# Antibody design against a spider THAP domain

The target is a THAP-type domain-containing protein from the spider Parasteatoda tepidariorum. The binder, an antibody Fv, sits on a mostly looped, arginine-rich surface beside a short helix. All structures and outcomes here come from computational prediction and may not reflect real binding.

Target sequence: MPRTCSVFGCRGNFRYGPKVSAFRFPRDPELAKIWAKCTMRKDFKPLENSRICELHFHKDDIIREISGFDEKTNRLITCRLQNPRMRKGAVPLYPLAP

Starting Fv: VH: EVQLQQSGPELVKPGASVKMSCKASGYTFTSYWMHWVKQKPGQGLEWIGYISIAFDDTKYNEKFKGKATLTSDKSSSTAYMELSSLTSEDSAVYYCARLYDDGYWGQGTLVTVSA VL: DIVMTQSPATLSVTPGDRVSLSCRASQSVDDDVHWYRQKSHESPRLLIKYADELDSGIPSRFSGSGSGSDFTLSINSVEPEDVGVYYCQNSYDLPYTFGSGTKLEIK

Predicted structure:
């Protein structure tokens, strides 16, 4: 399962912690710096594979399904993503105290 | 159009150093990591390290610590790699790349170390 | 270091064949595996990222699957332009590592 969460005090994906989706830092450098600040770790510099887990985002920021309109059947088709995705521009909530 | 333009081939003697460049264009230089990859003739790929442009932070494969030094210049959108104390084992093509971040690779810089 | 073991070393096929290339990691790497093709005298080209996502511009005959430690790249109908060496690569942990490659040839 995903890499452990970078937020200070979070147990996401740790051995005895909850199993959660974890997301890469965004490519936009200003947003990435905001995410780094939200880890509550002094002078944190993310690795390319550093992640923040779903526990730190509003549930509406997490994309778990993709829908498309099928013009032949005139239906909305919804497929569940194997791996949830983060909405572009999402900002982590203030980190929870351990 | 994204391009990673690398400096030309180098023919150097053992013990010398070489510094090669990788000029990026067509994208926001600070939004991506720049990776460096070694390929000896007829052989596979070996990851050297990366530089995080936004955070000015470098990570190296332990095998290349002391051998390679990665730097960047944001004003010219150029990444650099310096190889020191060259031996015949350093003769290779060296790529700069965004690696799996949309798959852009430079054309490679051939380094030939010959006595 | 995470070892990426590719098999077979060489695969000789006829155009139109369906082929599968194997990559095994020495530990679980989640879906942090990427596939490249390197044609003779060219830079590597990213084909698949994160085990199963096609890179932009890659033909739909390519697909990837797997998670954890066992990964597969499939080509459902090989074309002559697919000749080259295919590498898998781990981005789960540092140092990033590549497999030794699978050479795809046309008979």
């Amino acid at each position: 399962m995903p890499r452990t969460c970078s937020v200070f005090g979070c147990r996401g994906n740790f051995r005895y912690g909850p199993k959660v989706s974890a997301f890469r830092f965004p490519r936009d450098p200003e947003l990435a710096k905001i995410w780094a600040k939200c880890t509550m770790r002094k002078d944190f510099k993310p690795l390319e594979n550093s992640r923040i887990c779903e526990l730190h985002f509003h549930k509406d920021d997490i994309i778990r399904e993709i829908s498309g309109f099928d013009e032949k059947t005139n239906r909305l088709i919804t497929c569940r993503l194997q791996n949830p995705r983060m909405r572009k521009g999402a900002v982590p909530l203030y980190p929870l105290a351990p | 159009e994204v391009q990673l333009q690398q400096s030309g081939p180098e023919l150097v003697k053992p013990g010398a150093s070489v510094k090669m460049s990788c000029k990026a264009s067509g994208y926001t230089f600070t939004s991506y990591w720049m990776h460096w990859v070694k390929q000896k003739p007829g052989q596979g790929l070996e990851w050297i390290g990366y530089i995080s442009i936004a955070f000015d932070d470098t990570k190296y494969n332990e095998k290349f610590k002391g051998k390679a030094t990665l730097t960047s210049d944001k004003s010219s959108s150029t990444a650099y790699m310096e190889l020191s104390s060259l031996t015949s084992e350093d003769s290779a093509v060296y790529y700069c790349a965004r690696l799996y971040d949309d798959g852009y690779w430079g054309q490679g810089t051939l380094v030939t170390v010959s006595a | 270091d995470i070892v990426m073991t590719q098999s077979p070393a060489t695969l000789s096929v006829t155009p139109g064949d369906r082929v599968s290339l194997s990559c095994r990691a020495s530990q679980s790497v989640d879906d942090d595996v990427h596939w490249y093709r390197q044609k003779s005298h060219e830079s590597p080209r990213l084909l698949i990222k994160y085990a199963d996502e096609l890179d932009s511009g890659i033909p739909s005959r390519f697909s990837g699957s797997g998670s954890g430690s066992d990964f597969t790249l499939s080509i459902n109908s090989v074309e002559p332009e697919d000749v080259g060496v295919y590498y898998c690569q781990n981005s789960y942990d540092l140092p990033y590592t590549f497999g030794s490659g699978t050479k795809l040839e046309i008979k």

Numbering runs sequentially along each chain. Each variant is built on and compared with the template, the best design so far.

## 1. Heavy S31R and F55I

Heavy Ser31 in CDR-H1 hydrogen-bonds to the backbone of target Arg27. Heavy Phe55 in CDR-H2 lies against target Ala32, Lys33, Ala36, Lys45 and Pro46.

Following S31R and F55I, the predicted complex is much less stable. No reliable binding arrangement emerges. Charge repulsion from Arg27 or loss of the ring could be responsible.

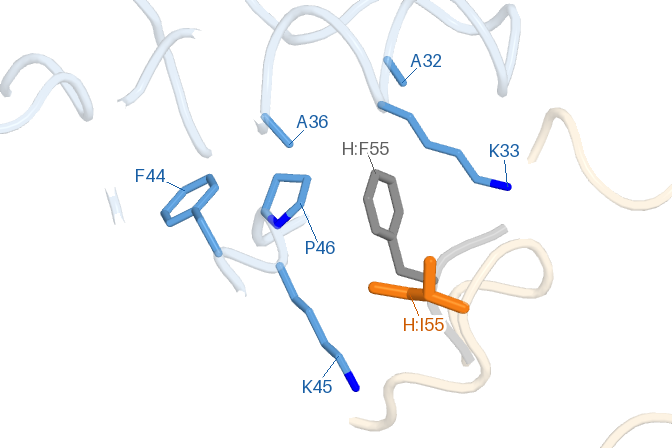
Heavy F55I laid onto the template's pose near target Ala32, Lys45 and Pro46, with the old side chain gray, the new orange and the target blue. Dashes in these pictures mark polar contacts in a single prediction; the discussion ignores those that don't recur across predictions.

## 2. Heavy Y32H and light V33F

Heavy Tyr32 rests on target Arg27, while light Val33 in CDR-L1 has no consistent contact.

Under these substitutions, predicted affinity hardly moves, and the template stays. Histidine only grazes Arg27 and phenylalanine stays off the target, suggesting that Tyr32's packing contributes little.

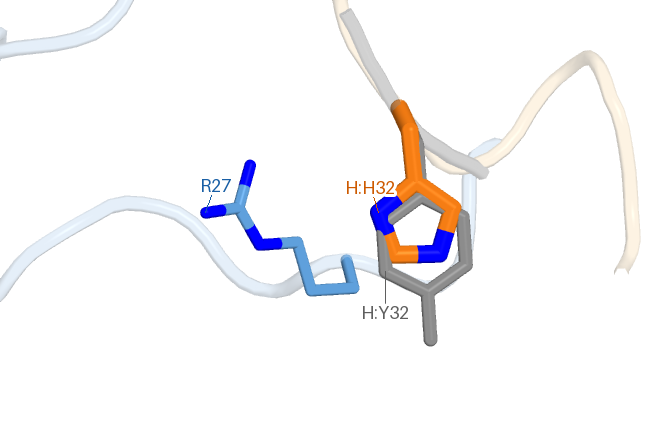
Heavy Y32H beside target Arg27.

## 3. Heavy W33Y and light Y92N

Heavy Trp33 packs against target Glu48. Light Tyr92 in CDR-L3 hydrogen-bonds through its backbone to target Arg3 and Asn49.

This variant gains predicted affinity and becomes the template. Asparagine preserves both backbone bonds. Heavy Tyr33 covers target Leu47 and Glu48 and bonds to the Pro46 backbone. Its hydroxyl may suit this exposed loop, though neither substitution is tested alone.

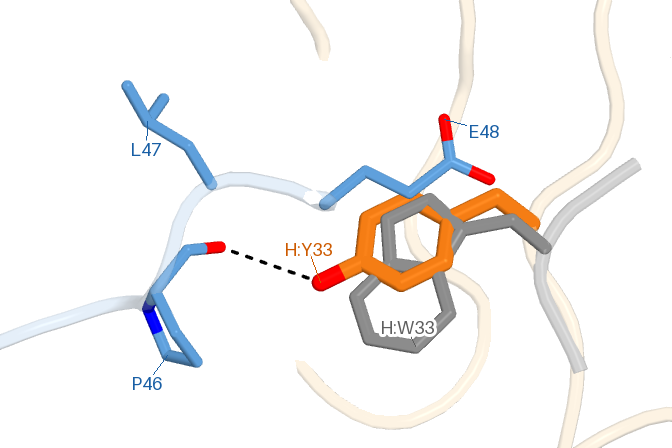
Heavy W33Y beside target Pro46, Leu47 and Glu48.

## 4. Heavy A54L and F55W, light D30F and Y50Q

Heavy Ala54 touches target Pro29, and heavy Phe55 covers the patch from Ala32 to Pro46. Light Asp30 contacts target Met1, while light Tyr50 in CDR-L2 packs against and hydrogen-bonds to Arg24.

My read of the prediction is a gain in affinity, and all four carry forward. Leucine stays on Pro29, tryptophan covers most of the same patch, phenylalanine lies against Arg3, and glutamine gives up Arg24. Greater nonpolar burial may explain the collective gain.

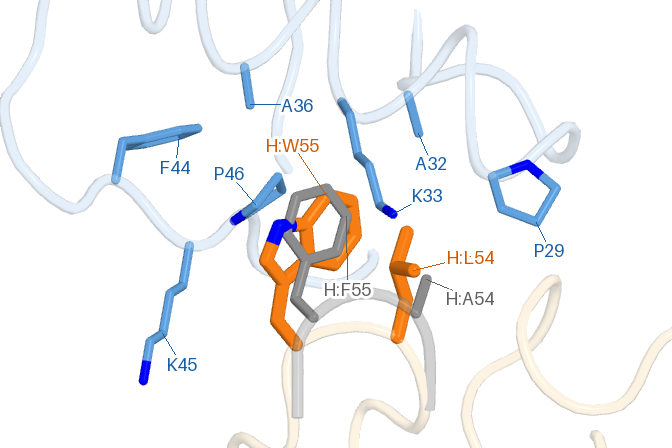
Heavy F55W and A54L near target Pro29, Ala32, Ala36 and Pro46.

## 5. Heavy D57E

Heavy Asp57 in CDR-H2 rests against target Lys45.

Introducing D57E decreases predicted affinity, so aspartate stays. Glutamate adds a salt bridge to Lys45, but heavy Tyr33 loses a bond to the target Leu47 backbone. An exposed ion pair may not repay the cost of ordering a longer side chain.

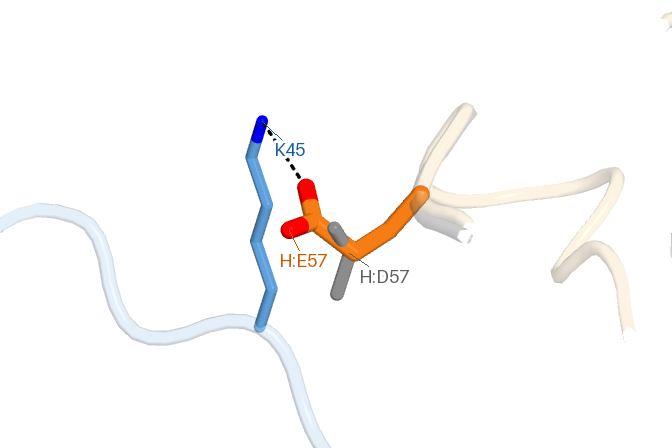
Heavy D57E beside target Lys45.

## 6. Heavy S31G, H35R, D57S and K59S

Heavy Ser31 contacts target Arg27, and heavy His35 hydrogen-bonds to Glu48. Heavy Asp57 and Lys59 rest on target Lys45 and Leu47, respectively.

Predicted engagement wanes sharply, and the set is dropped. The model cannot place this variant confidently. Crowding by arginine or lost packing is plausible, but the cause is unresolved.

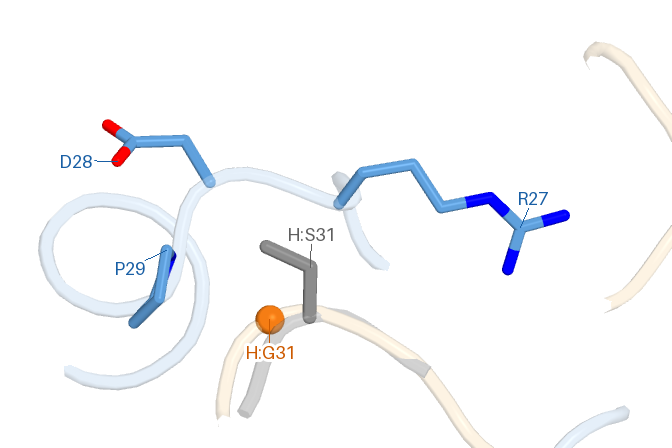
Heavy S31G near target Arg27, Asp28 and Pro29.

## 7. Light L94F

Light Leu94 in CDR-L3 only brushes target Leu47.

Following L94F, the modelled complex is more stable, making this the template. Phenylalanine packs against target Leu47 and Asn49, probably filling space that leucine leaves open. Heavy Trp55 also gains a backbone bond to target Lys45.

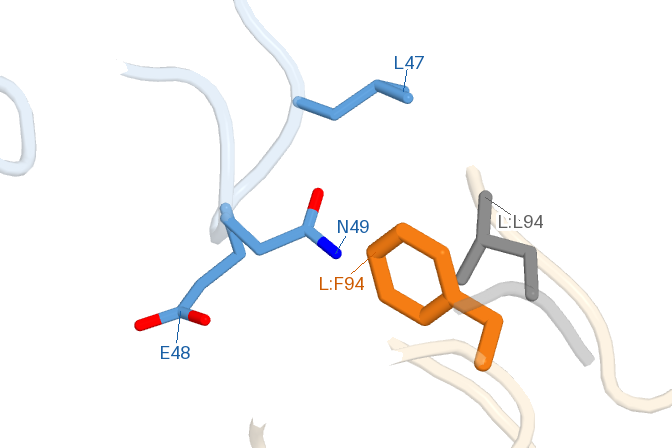
Light L94F beside target Leu47, Glu48 and Asn49.

## 8. Heavy W55L and D56E

Heavy Trp55 spans target Ala32, Lys33, Ala36, Lys45 and Pro46, while heavy Asp56 grazes Lys45.

Under this pair, predicted affinity moves far downward, and neither is kept. Leucine only skims Lys45 and Pro46, and glutamate makes no lasting contact. Uncovering the patch is the likelier cause.

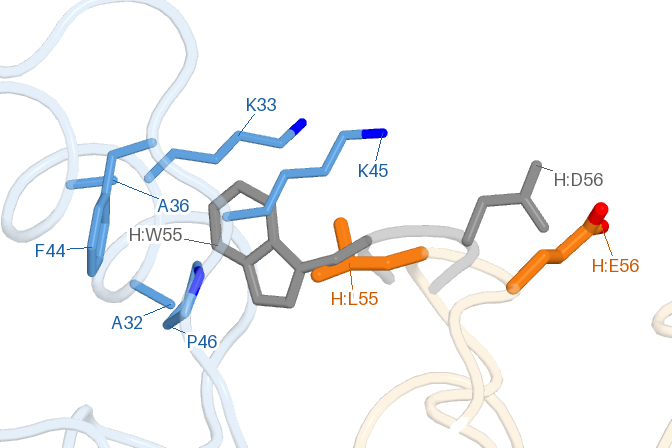
Heavy W55L and D56E near target Ala32, Ala36, Lys45 and Pro46.

## 9. Heavy Y50L and Y100F, light D31P and D93E

Heavy Tyr50 in CDR-H2 hydrogen-bonds to the target Glu48 backbone, and heavy Tyr100 in CDR-H3 to Arg24 and Glu48. Light Asp31 pairs with target Arg3 and bonds to Asn83. Light Asp93 touches target Pro2.

The variant loses much predicted affinity and is discarded. Leucine, phenylalanine and proline retain packing but none of those polar bonds. Light Glu93's new salt bridge to Arg3 apparently cannot compensate.

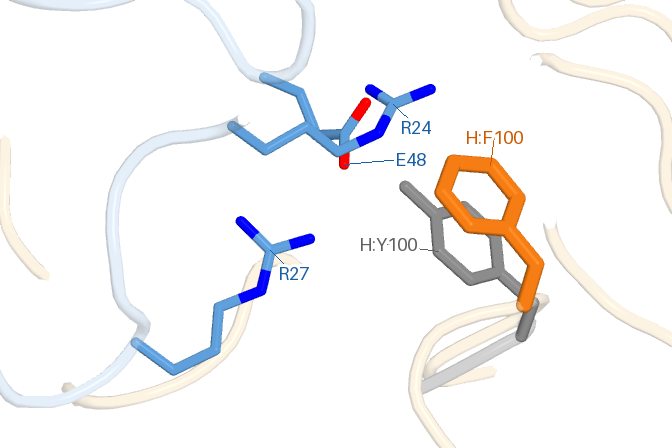
Heavy Y100F near target Arg24, Arg27 and Glu48.

## 10. Heavy S31D, W55Y, Y100D and G103D

Heavy Ser31 now touches target Pro29, heavy Trp55 covers its patch, and heavy Tyr100 bridges target Arg24 and Glu48. Heavy Gly103 in CDR-H3 has no regular contact.

I read the prediction as a large loss in affinity, leaving the template unchanged. No dependable complex is modelled. Aspartate at heavy position 100 could repel Glu48, though any of the four may contribute.

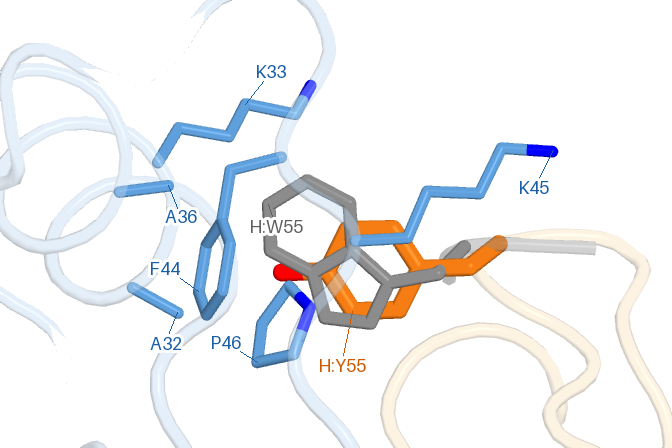
Heavy W55Y near target Ala32, Ala36, Lys45 and Pro46.

## 11. Light Y96S

Light Tyr96 in CDR-L3 packs against and hydrogen-bonds to target Glu48.

Introducing Y96S lowers predicted affinity, so tyrosine stays. Serine loses contact with the target, presumably because its hydroxyl cannot reach Glu48.

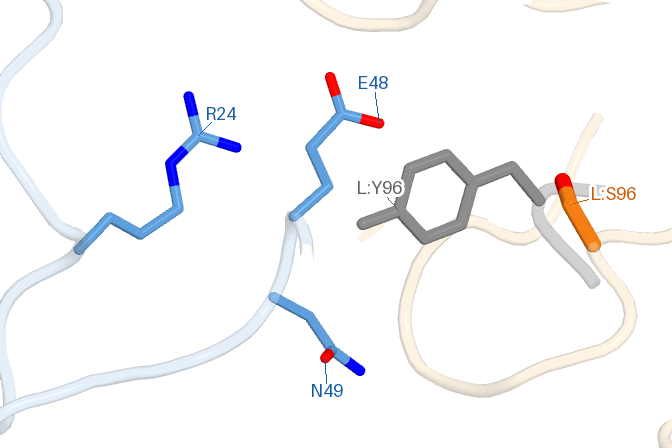
Light Y96S near target Arg24, Glu48 and Asn49.

## 12. Heavy L54I and light D93G

Heavy Leu54 rests on target Pro29, and light Asp93 on target Pro2.

Modelled engagement wanes greatly, and both are rejected. Isoleucine still meets Pro29, while glycine leaves Pro2 and grazes Asn49. These contacts do not explain so large a loss, although glycine might loosen CDR-L3.

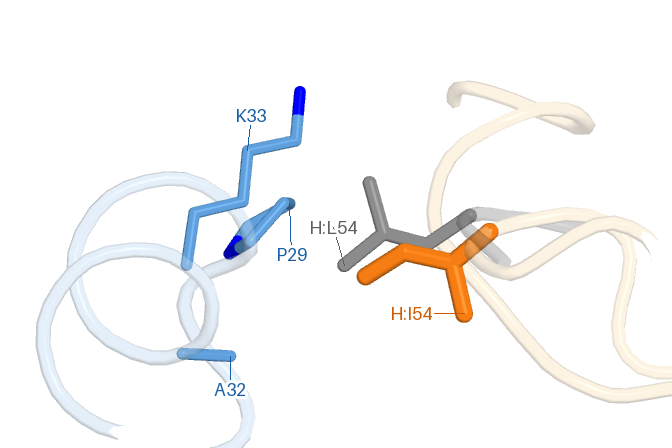
Heavy L54I near target Pro29, Ala32 and Lys33.

## 13. Heavy Y50F

Heavy Tyr50 lies against target Glu48 and hydrogen-bonds to its backbone.

Following Y50F, the predicted complex is far less stable, so tyrosine remains. Phenylalanine packs against target Leu47 and Glu48 but cannot make the bond. Only the hydroxyl is removed, suggesting that it anchors this loop.

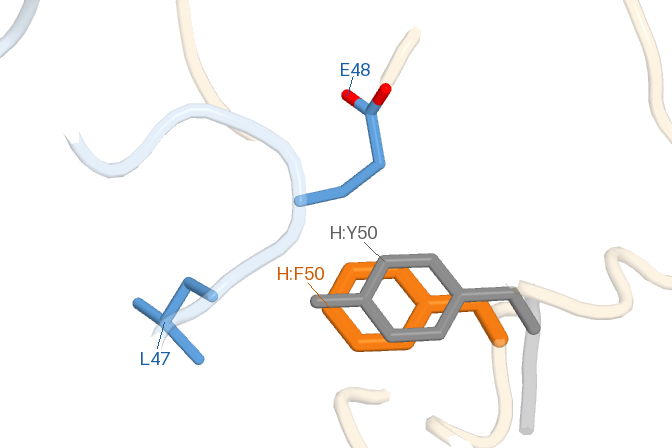
Heavy Y50F beside target Leu47 and Glu48.

## 14. Heavy D56F and light Y96D

Heavy Asp56 brushes target Lys45, while light Tyr96 holds target Glu48.

Under these substitutions, computed affinity moves downward, and the template stands. Phenylalanine still only brushes Lys45, and aspartate makes no stable contact. As with Y96S, losing tyrosine's reach probably matters.

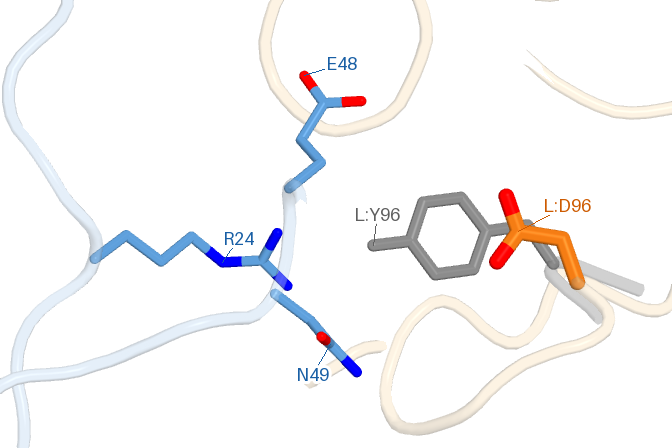
Light Y96D near target Arg24, Glu48 and Asn49.

## 15. Heavy Y33G and light N92P

Heavy Tyr33 packs against target Arg27 and Glu48. Light Asn92 hydrogen-bonds to target Arg3 and, through its backbone, to Asn49.

This variant loses predicted affinity heavily and is set aside. Glycine scarcely meets Glu48, and proline packs against Arg3, Glu48 and Asn49 without hydrogen bonds. The binder shifts, and heavy Tyr50 loses its bond to Glu48. Both the missing ring and proline's constrained backbone may contribute.

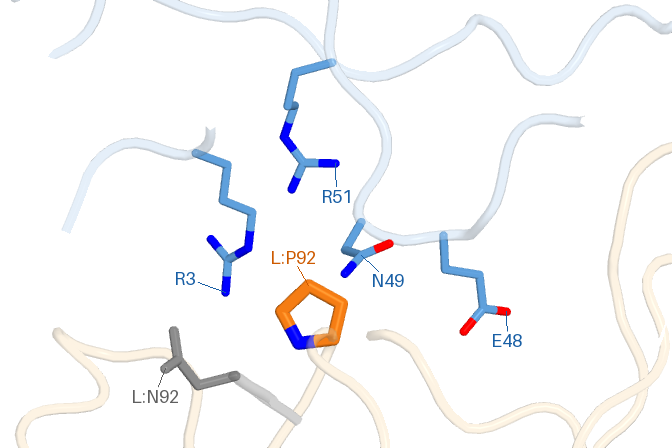
Light N92P near target Arg3, Glu48 and Asn49, with the template laid onto the variant's pose.

## The resulting design

Variant 7 is best overall, predicted to bind far better than the start through a confidently modelled interface. It carries heavy W33Y, A54L and F55W with light D30F, Y50Q, Y92N and L94F.

Final Fv: VH: EVQLQQSGPELVKPGASVKMSCKASGYTFTSYYMHWVKQKPGQGLEWIGYISILWDDTKYNEKFKGKATLTSDKSSSTAYMELSSLTSEDSAVYYCARLYDDGYWGQGTLVTVSA VL: DIVMTQSPATLSVTPGDRVSLSCRASQSVFDDVHWYRQKSHESPRLLIKQADELDSGIPSRFSGSGSGSDFTLSINSVEPEDVGVYYCQNSNDFPYTFGSGTKLEIK

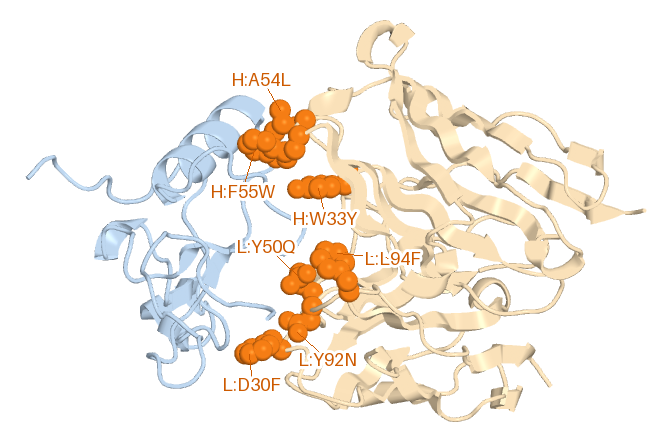
The final complex, with the target pale blue, the binder pale orange and substituted side chains as orange spheres.

## What the target wants

The predictions favor surrounding target Glu48 with tyrosines at heavy 33, 50 and 100 and light 96. Single substitutions support the heavy Tyr50 hydroxyl, light Tyr96, and light Phe94 against target Leu47 and Asn49.

Evidence from combined substitutions favors tryptophan at heavy 55, between the target helix and Pro46, and leucine at heavy 54 on Pro29. In the final model, light Asp31, light Asp32 and heavy Asp101 offset the target's arginines, while light Asn92 bonds to Arg3 and Asn49.

The predictions argue against shrinking these aromatics, removing hydrogen bonds around Glu48, or lengthening heavy Asp57 for a salt bridge. Replacing heavy Ser31, or putting proline or glycine at light 92 or 93, also looks risky, though none of these is tested alone.